Interviewer: An arginine on one of the target's strands lies at the heart of this site, with the nanobody's CDR3 gathered around it. The target is the DUF1893 domain-containing protein from Haliovirga abyssi.

Target sequence: MQDTMRILKNNEIIFRSRKKWIYPLFDAEIFIEKFNLNTEEIEIEDKIIGKAAAAFIIKMNVKKIYAHLLSELAKELLEKYNIEYKYDKIVKRINCKTEELFNKEDDVEKIVKILKERVKEN

Starting nanobody, numbered sequentially along the chain: QVQLVESGGGSVQAGGSLRLSCVASGDTSRDFPMGWFRQAPGKEREGVAALPLGFGGTYYADSVKGRFTVSLDNAKNTVYLQMNSLKPEDTALYYCAASRVYTVDDPLDFENSYWGQGTQVTVSA

In silico complex, binder last:
Amino acid sequence: MQDTMRILKNNEIIFRSRKKWIYPLFDAEIFIEKFNLNTEEIEIEDKIIGKAAAAFIIKMNVKKIYAHLLSELAKELLEKYNIEYKYDKIVKRINCKTEELFNKEDDVEKIVKILKERVKEN
Amino acid sequence: QVQLVESGGGSVQAGGSLRLSCVASGDTSRDFPMGWFRQAPGKEREGVAALPLGFGGTYYADSVKGRFTVSLDNAKNTVYLQMNSLKPEDTALYYCAASRVYTVDDPLDFENSYWGQGTQVTVSA
Repeated sequence: MQDTMRILKNNEIIFRSRKKWIYPLFDAEIFIEKFNLNTEEIEIEDKIIGKAAAAFIIKMNVKKIYAHLLSELAKELLEKYNIEYKYDKIVKRINCKTEELFNKEDDVEKIVKILKERVKEN
Repeated sequence: QVQLVESGGGSVQAGGSLRLSCVASGDTSRDFPMGWFRQAPGKEREGVAALPLGFGGTYYADSVKGRFTVSLDNAKNTVYLQMNSLKPEDTALYYCAASRVYTVDDPLDFENSYWGQGTQVTVSA
């Protein structure tokens, strides 16, 4: 349970991270691009998927996710984009600033752009 | 399956240099992180240097930074470890490894890996 995020292919873990917040997904994007992975053949497993994380996953064209904790806001966005998902626990909102910031924003490109800008500024 | 064969080990005086080689064969897709590990008698195996392909650059244990350089020759499927300014505490059996799992926050974590048989490096005072 030290991992916060994993990528699986053929039921085998091929990428893992213990970083927090959105940072594992940024690294996953680089990993997917560098190795030219077929995003329809991989699954992202993450401890916590809120709306920001869901938008990032959609932007990466990943079609299957497993969230240990999923927000209703994330679930709605995932359904809109036909992402296969499962979860252990669901809540109305994840208690974090990005969930509050994007609660009424459904434009995936805009969400990802804002996330990338915030990471660069820090 | 991937097979790894190390070579280039030997005995050297402190301050000297050695270059280790690791030739990879079999299913040698270049999708796997590659690295060097070492184990001294009575100690646990430790990471020395890694090439975690896809994230650029190289990673080194603090004890070897500035002295060791890891590199890759894709045409020969060969990973090198150039070891300079060798110290007696560098004495160990050196292993090459190829990992099927990329651990982004610890590039020297090769837990689920293919391993070579090792090559001995002995550094005299």

How do the two meet?

Designer: The structures, and every verdict on whether binding rises, falls or holds, come from computation and not from measurement. That arginine is R16. The binder's Y102 and V104 pair backbone to backbone with its strand, while the binder's D105 and D109 form salt bridges with target R18, and R100 forms one with target E12. CDR1 and CDR2 lie against a helix bearing target D27, I30, F31 and F35. Each round is compared with the parent, the best design so far.

Interviewer: What does F32->Y/G56->D/T103->N/E111->D do to the binder?

Designer: The set is predicted to be beneficial and becomes the parent. Y32 in CDR1 now grazes target F35, D56 finds no lasting partner, and N103 rests on target R16 as the threonine did. The shorter D111 gives up the salt bridge to R16. Elsewhere, binder V101 and V104 gain contact with target I14 and K19, while F55 leaves target F31 and D109 loses R18. No single substitution can take the credit.

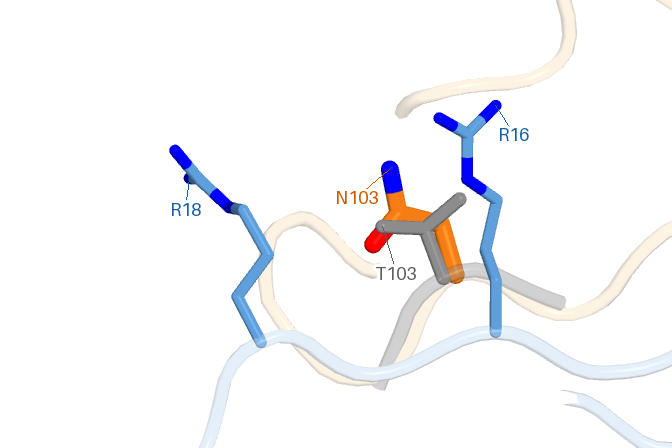
T103->N near target R16 and R18, with the old side chain gray, the new one orange and target residues blue. Throughout, dashed lines are the polar contacts of just the one model drawn; a bond that most other predictions lack is treated as absent in the text.

Interviewer: And R100->T, in CDR3?

Designer: Computed binding goes down sharply, so the parent stays. R100 has a salt bridge to target E12, which a short, neutral threonine cannot make, and the variant has no reliable docked position. This particular parent may depend on that charge pair.

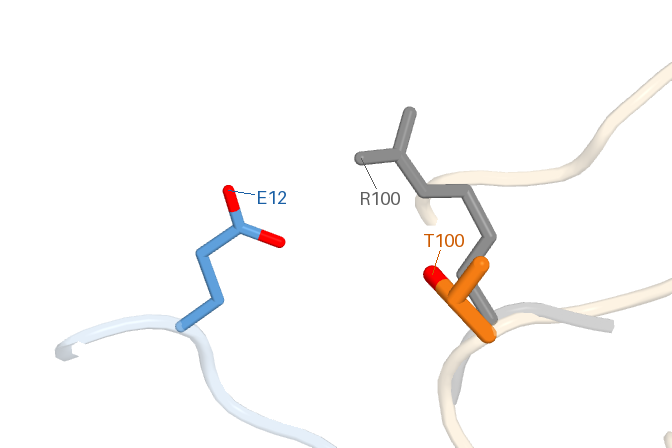
R100->T beside target E12.

Interviewer: How does D31->F in CDR1 fare?

Designer: It is expected to enhance affinity and is carried forward. The aspartate lay against target F35, yet the new ring only brushes it, and binder D105 loses its packing on target S17. The contacts do not explain the gain. Removing a negative charge from beside a hydrophobic patch is one possible reason.

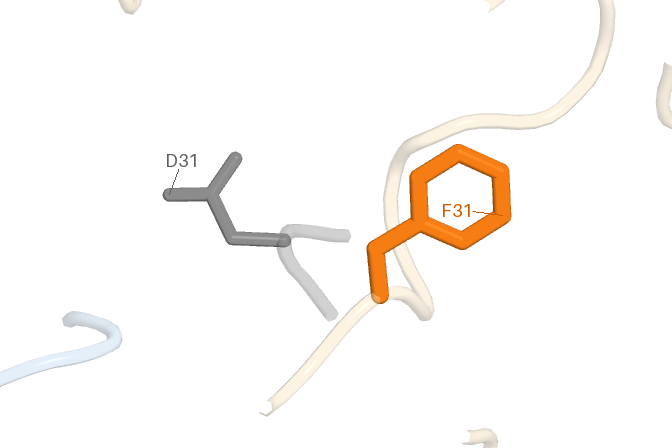
D31->F, with the old binder laid onto the new pose and no target residue close enough to draw.

Interviewer: What about G54->R in CDR2?

Designer: That is predicted to be neutral, and the parent is unchanged. The glycine hardly reached target K34, whereas the arginine forms a salt bridge with target D27 and lies on I30. Binder P52, L53 and D105 also pick up contacts. An exposed salt bridge may only repay the cost of shedding water and immobilizing a long side chain.

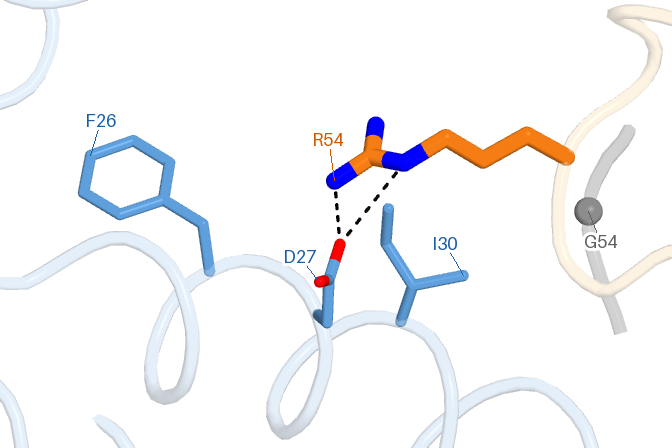
G54->R with target F26, D27 and I30.

Interviewer: What happens with Y102->E?

Designer: It is predicted to weaken binding severely and is discarded. Y102 in CDR3 hydrogen-bonds through its backbone to target I14 and R16, and its ring sits on target F15 and F31. With glutamate, the model cannot place the binder with confidence. The backbone groups are still there, so the likely trouble is a charge replacing a ring on an aromatic surface.

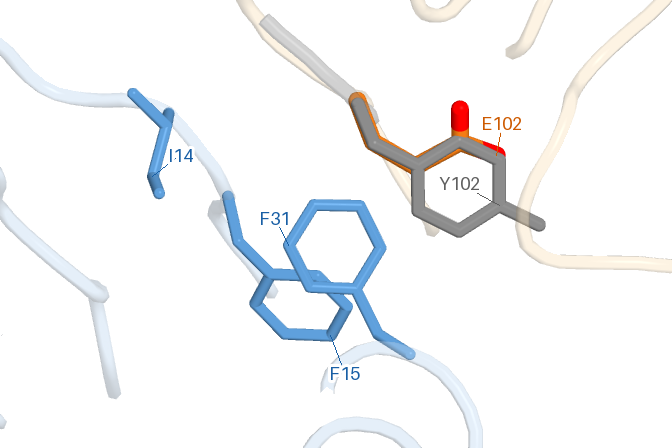
Y102->E among target I14, F15 and F31.

Interviewer: And D105->Y, further along that loop?

Designer: This is expected to hurt, so the aspartate stays. D105 packs against target R18, bridges to its positive charge and hydrogen-bonds to its backbone. Tyrosine keeps only the packing, which suggests that the polar interactions are what count here.

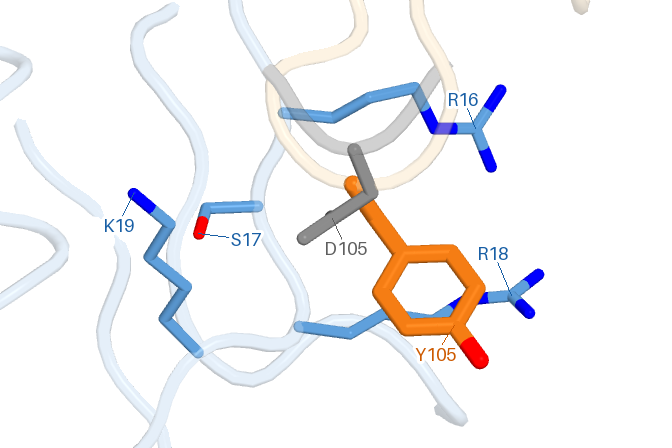
D105->Y beside target R16, S17, R18 and K19.

Interviewer: Where does Y32->D lead?

Designer: To a large drop in computed binding, and it is not kept. In the current parent, Y32 has settled onto target I14, F31 and F35. The aspartate variant yields no dependable complex. A small, charged side chain probably cannot cover that greasy patch, and burying it there would be costly.

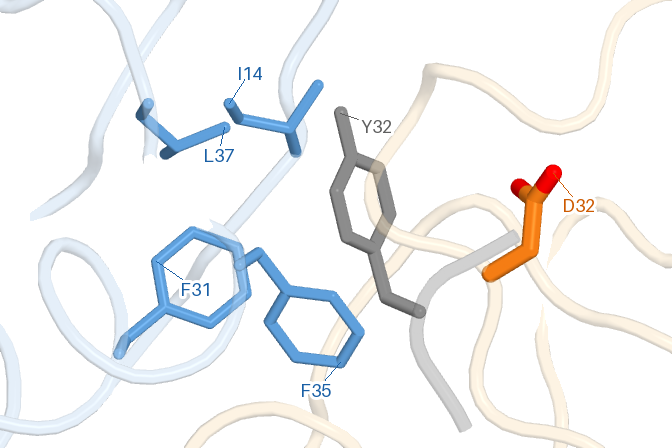
Y32->D, with the variant laid onto the earlier design's pose, near target I14, F31, F35 and L37.

Interviewer: How about Y32->F/N103->G?

Designer: The pair is predicted to be strongly deleterious, and the parent stands. Binder F32 still touches target F31 and F35 but loses I14. G103 has almost none of the asparagine's contact with target R16, although D105 regains S17. Glycine could also loosen the stretch of CDR3 that pairs with the strand, but the two effects cannot be separated.

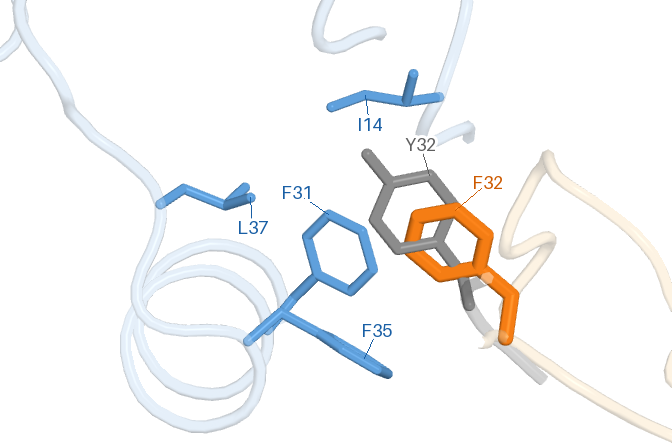
Y32->F with target I14, F31, F35 and L37.

Interviewer: What does D105->A give?

Designer: It is expected to reduce affinity and is set aside. Alanine still touches target R18, without the salt bridge or the hydrogen bond to its backbone. Binder D111 gains a salt bridge to target R16, apparently too little to compensate. Since small and large replacements both fall short, the missing carboxylate is the likely common cause.

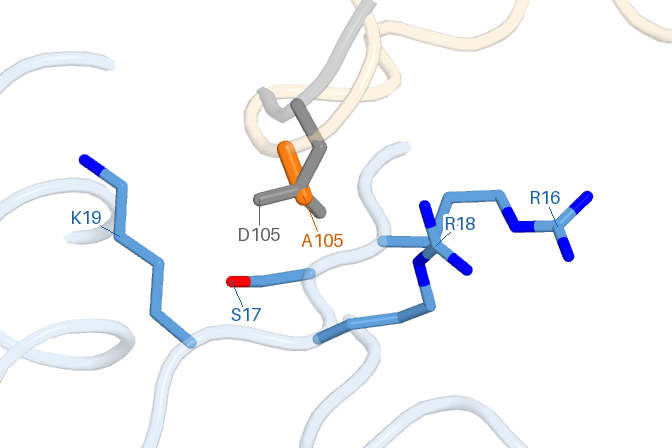
D105->A near target R16, S17, R18 and K19.

Interviewer: And the aromatic exchanges Y32->W/Y102->F?

Designer: Computed binding falls steeply, so both tyrosines remain. W32 keeps target F31 but loses I14 and F35. F102 preserves the tyrosine's backbone bonds and ring packing, while binder D105 gains target S17 and D111 gains R16. The contacts point toward a poorly fitting tryptophan, though the loss of the hydroxyl at 102 may matter too.

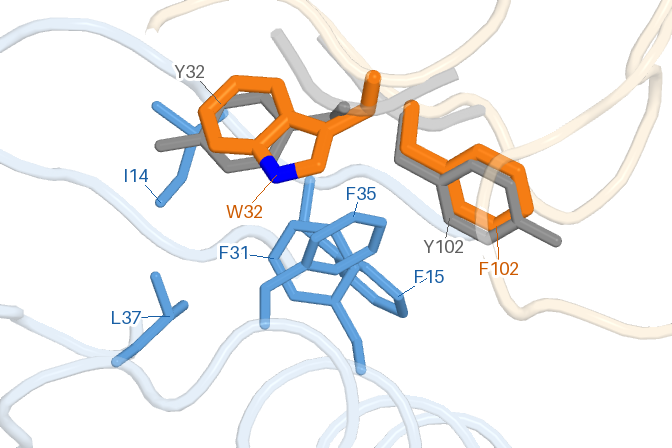
Y102->F/Y32->W against target I14, F15, F31, F35 and L37.

Interviewer: What about D105->W?

Designer: It is expected to hurt a great deal and is dropped. The indole spreads over target R16, S17 and R18, but the aspartate's polar links to R18 vanish. Binder N103 comes off R16, even as D111 forms a salt bridge to it. The bulk may crowd the loop, adding to the cost of the lost acid.

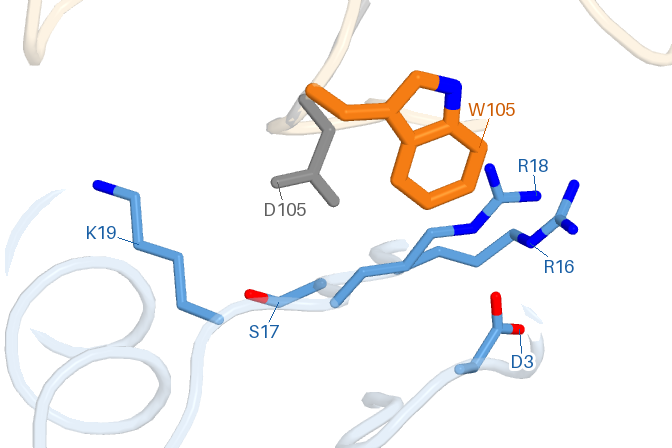
D105->W with target D3, R16, S17, R18 and K19.

Interviewer: And D105->P?

Designer: Proline is predicted to weaken binding greatly, leaving the parent in place. It rests on target R18 and K19, and binder V104 gains a backbone hydrogen bond to R18. The aspartate's own salt bridge and hydrogen bond are gone, however, and the rigid ring may also constrain the loop unfavorably.

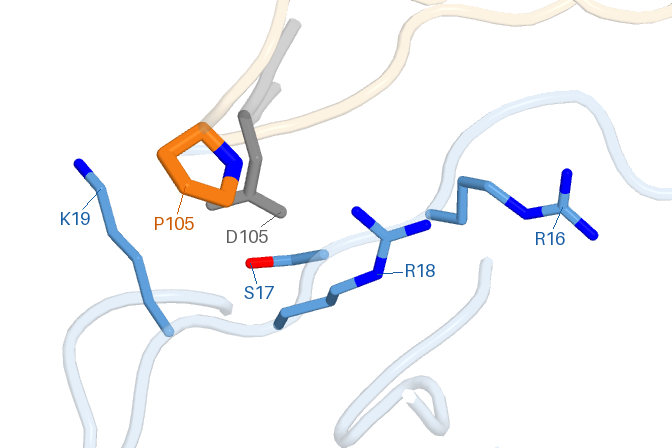
D105->P beside target R16, S17, R18 and K19.

Interviewer: How does the binder's F31->E come out?

Designer: It is predicted to be deleterious, so phenylalanine stays. Glutamate packs on target F35, which the ring only skimmed. Binder P33 also reaches F35, and D105 reaches S17, so lost contact is not the explanation. Both aspartate and glutamate trail phenylalanine here, consistent with an acid being unwelcome beside this patch.

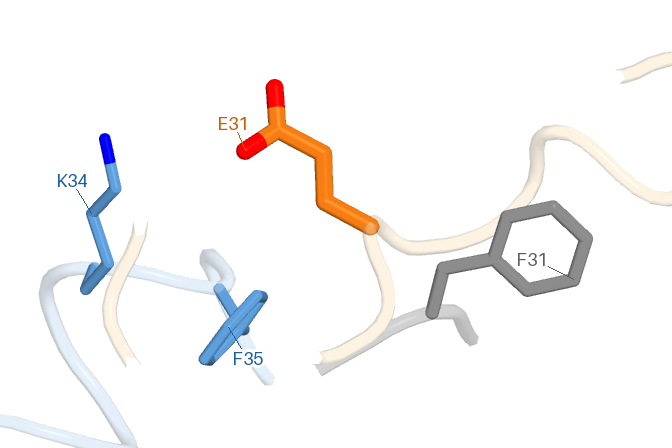
Binder F31->E near target K34 and F35, with the old binder laid onto the new pose.

Interviewer: What does R100->T do on the current parent?

Designer: This time computed binding goes up, and the variant becomes the parent. Here R100 has no salt bridge to target E12 and only grazes I13 and I14, as does the threonine. Binder F55 gains packing on target K34 and F35, and D105 on S17. The parents in the two R100->T rounds differ only by D31->F, which seems to have made the arginine dispensable. A substitution's value can depend on the rest of the binder.

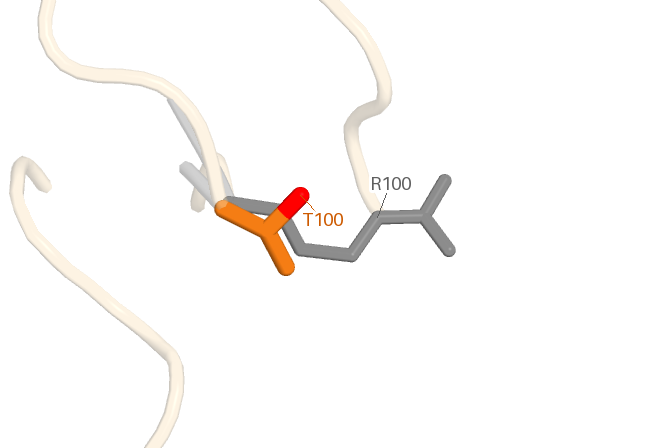
R100->T, with no target residue close enough to draw.

Interviewer: And the binder's F31->P/F55->L/D56->G/N103->V?

Designer: Together they are expected to reduce affinity substantially, and none is kept. The binder shifts on the target. P31 takes up target I14, F31, F35 and L37, while Y32 loses its hold on that patch. Position 55 moves from target K34 and F35 to D27 and I30. G56 still has no steady partner, V103 stays on R16, and binder L53 and V101 add contacts. Displacing Y32 is a plausible cost, but no one substitution can be blamed.

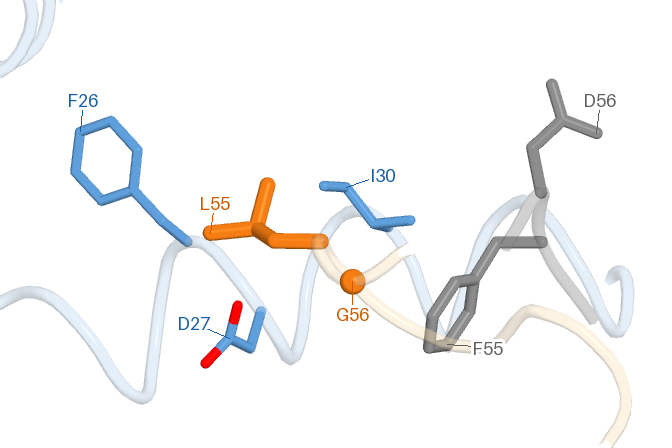
F55->L/D56->G near target F26, D27 and I30, with the old binder laid onto the new pose.

Interviewer: What is the verdict on Y32->F/D106->E?

Designer: Computed binding goes down, and the parent holds. F32 covers target I14, F31 and F35 just as tyrosine does, and E106 in CDR3 turns a faint touch on target R18 into packing and a salt bridge. Those contacts do not account for the decline. Both rounds containing Y32->F lose ground, hinting that the hydroxyl helps, but neither tests it alone.

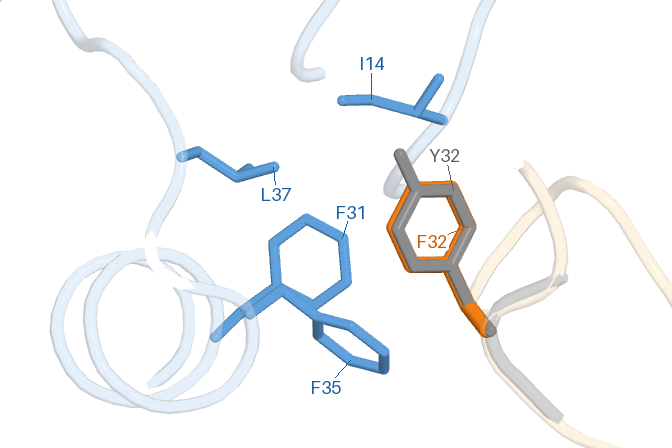
Y32->F against target I14, F31, F35 and L37.

Interviewer: How about F55->W/V101->I/V104->T/D111->P?

Designer: The combination is predicted to weaken binding and is not adopted. W55 lies on target I30 and F31 instead of K34 and F35, and I101 adds I14. T104 keeps the backbone pairing and its contact with F15 and D27, adding hydrogen bonds to S17 and the R16 backbone. P111 forfeits the parent's salt bridge to R16. That loss, the relocated ring or a polar group beside F15 could each outweigh the new bonds.

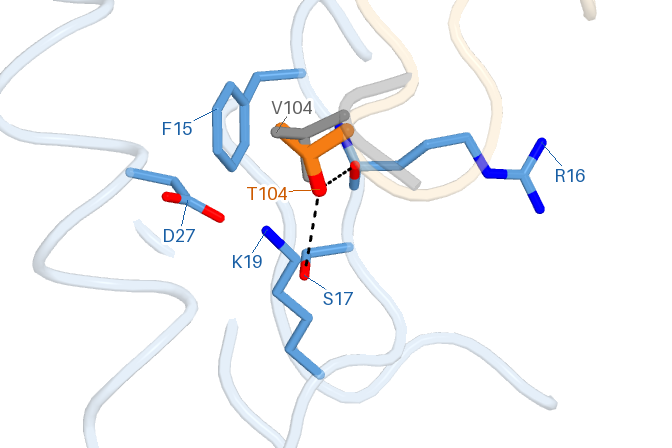
V104->T with target F15, R16, S17, K19 and D27.

Interviewer: And P33->V/G54->R?

Designer: This pair is expected to help and is carried forward. Position 33 in CDR1 has no steady target contact before or after. Where glycine only brushed target K34 and F35, R54 packs on both and hydrogen-bonds to the K34 backbone, and binder L53 joins it on F35. In the earlier, neutral round, R54 faced D27 instead. Its new placement could owe something to V33 or to the intervening R100->T, so the gain belongs to the pair.

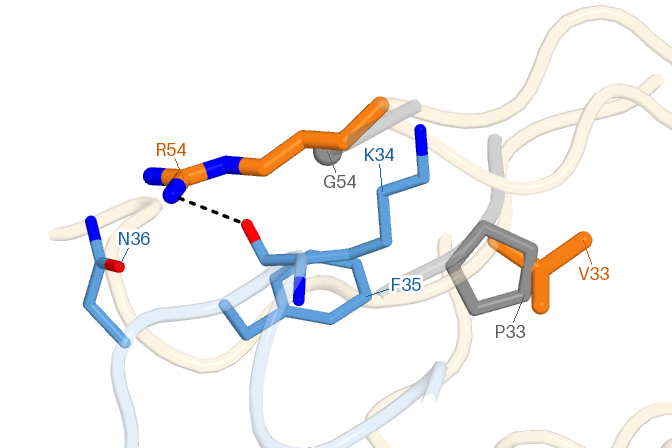
G54->R/P33->V near target K34, F35 and N36.

Interviewer: Which design comes out best overall?

Designer: That one, and it is predicted to bind far better than the start, with a confidently modelled interface. It carries D31->F/F32->Y/P33->V/G54->R/G56->D/R100->T/T103->N/E111->D.

Final sequence: QVQLVESGGGSVQAGGSLRLSCVASGDTSRFYVMGWFRQAPGKEREGVAALPLRFDGTYYADSVKGRFTVSLDNAKNTVYLQMNSLKPEDTALYYCAASTVYNVDDPLDFDNSYWGQGTQVTVSA

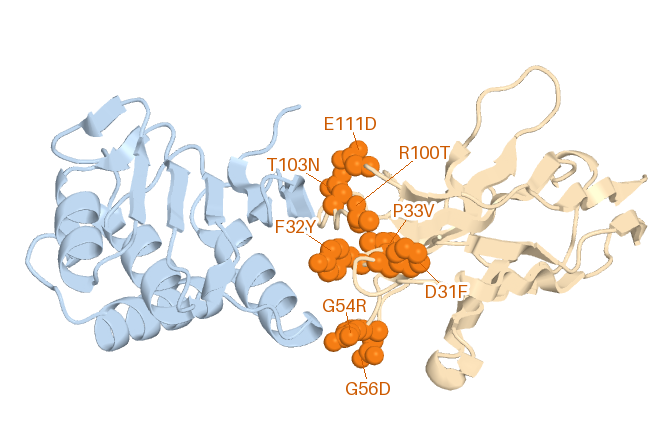
The whole final complex, with the target pale blue, the binder pale orange and side chains that differ from the start as orange spheres.

Interviewer: What does this target want from a binder?

Designer: The predictions favor a CDR3 that pairs with the strand at target I14 and R16, with tyrosine at 102 covering F15 and F31, and valines at 101 and 104 packing alongside. They favor aspartate at 105, which in the final model hydrogen-bonds to target S17 and the R18 backbone. Binder D111 pairs with target R16, and binder R30 with E12.

On the helical side, they favor tyrosine at 32 over target I14, F31 and F35, with binder L53, R54 and F55 gathered around target K34 and F35. Phenylalanine suits binder position 31, and with it in place, threonine suits 100.

They argue against acids at binder positions 31, 32 and 102, and against trading the carboxylate at 105 for an aromatic, alanine or proline. Extra contacts alone are no reason to expect tighter binding here, especially when they come at the expense of the tyrosines' packing or that aspartate's polar bonds.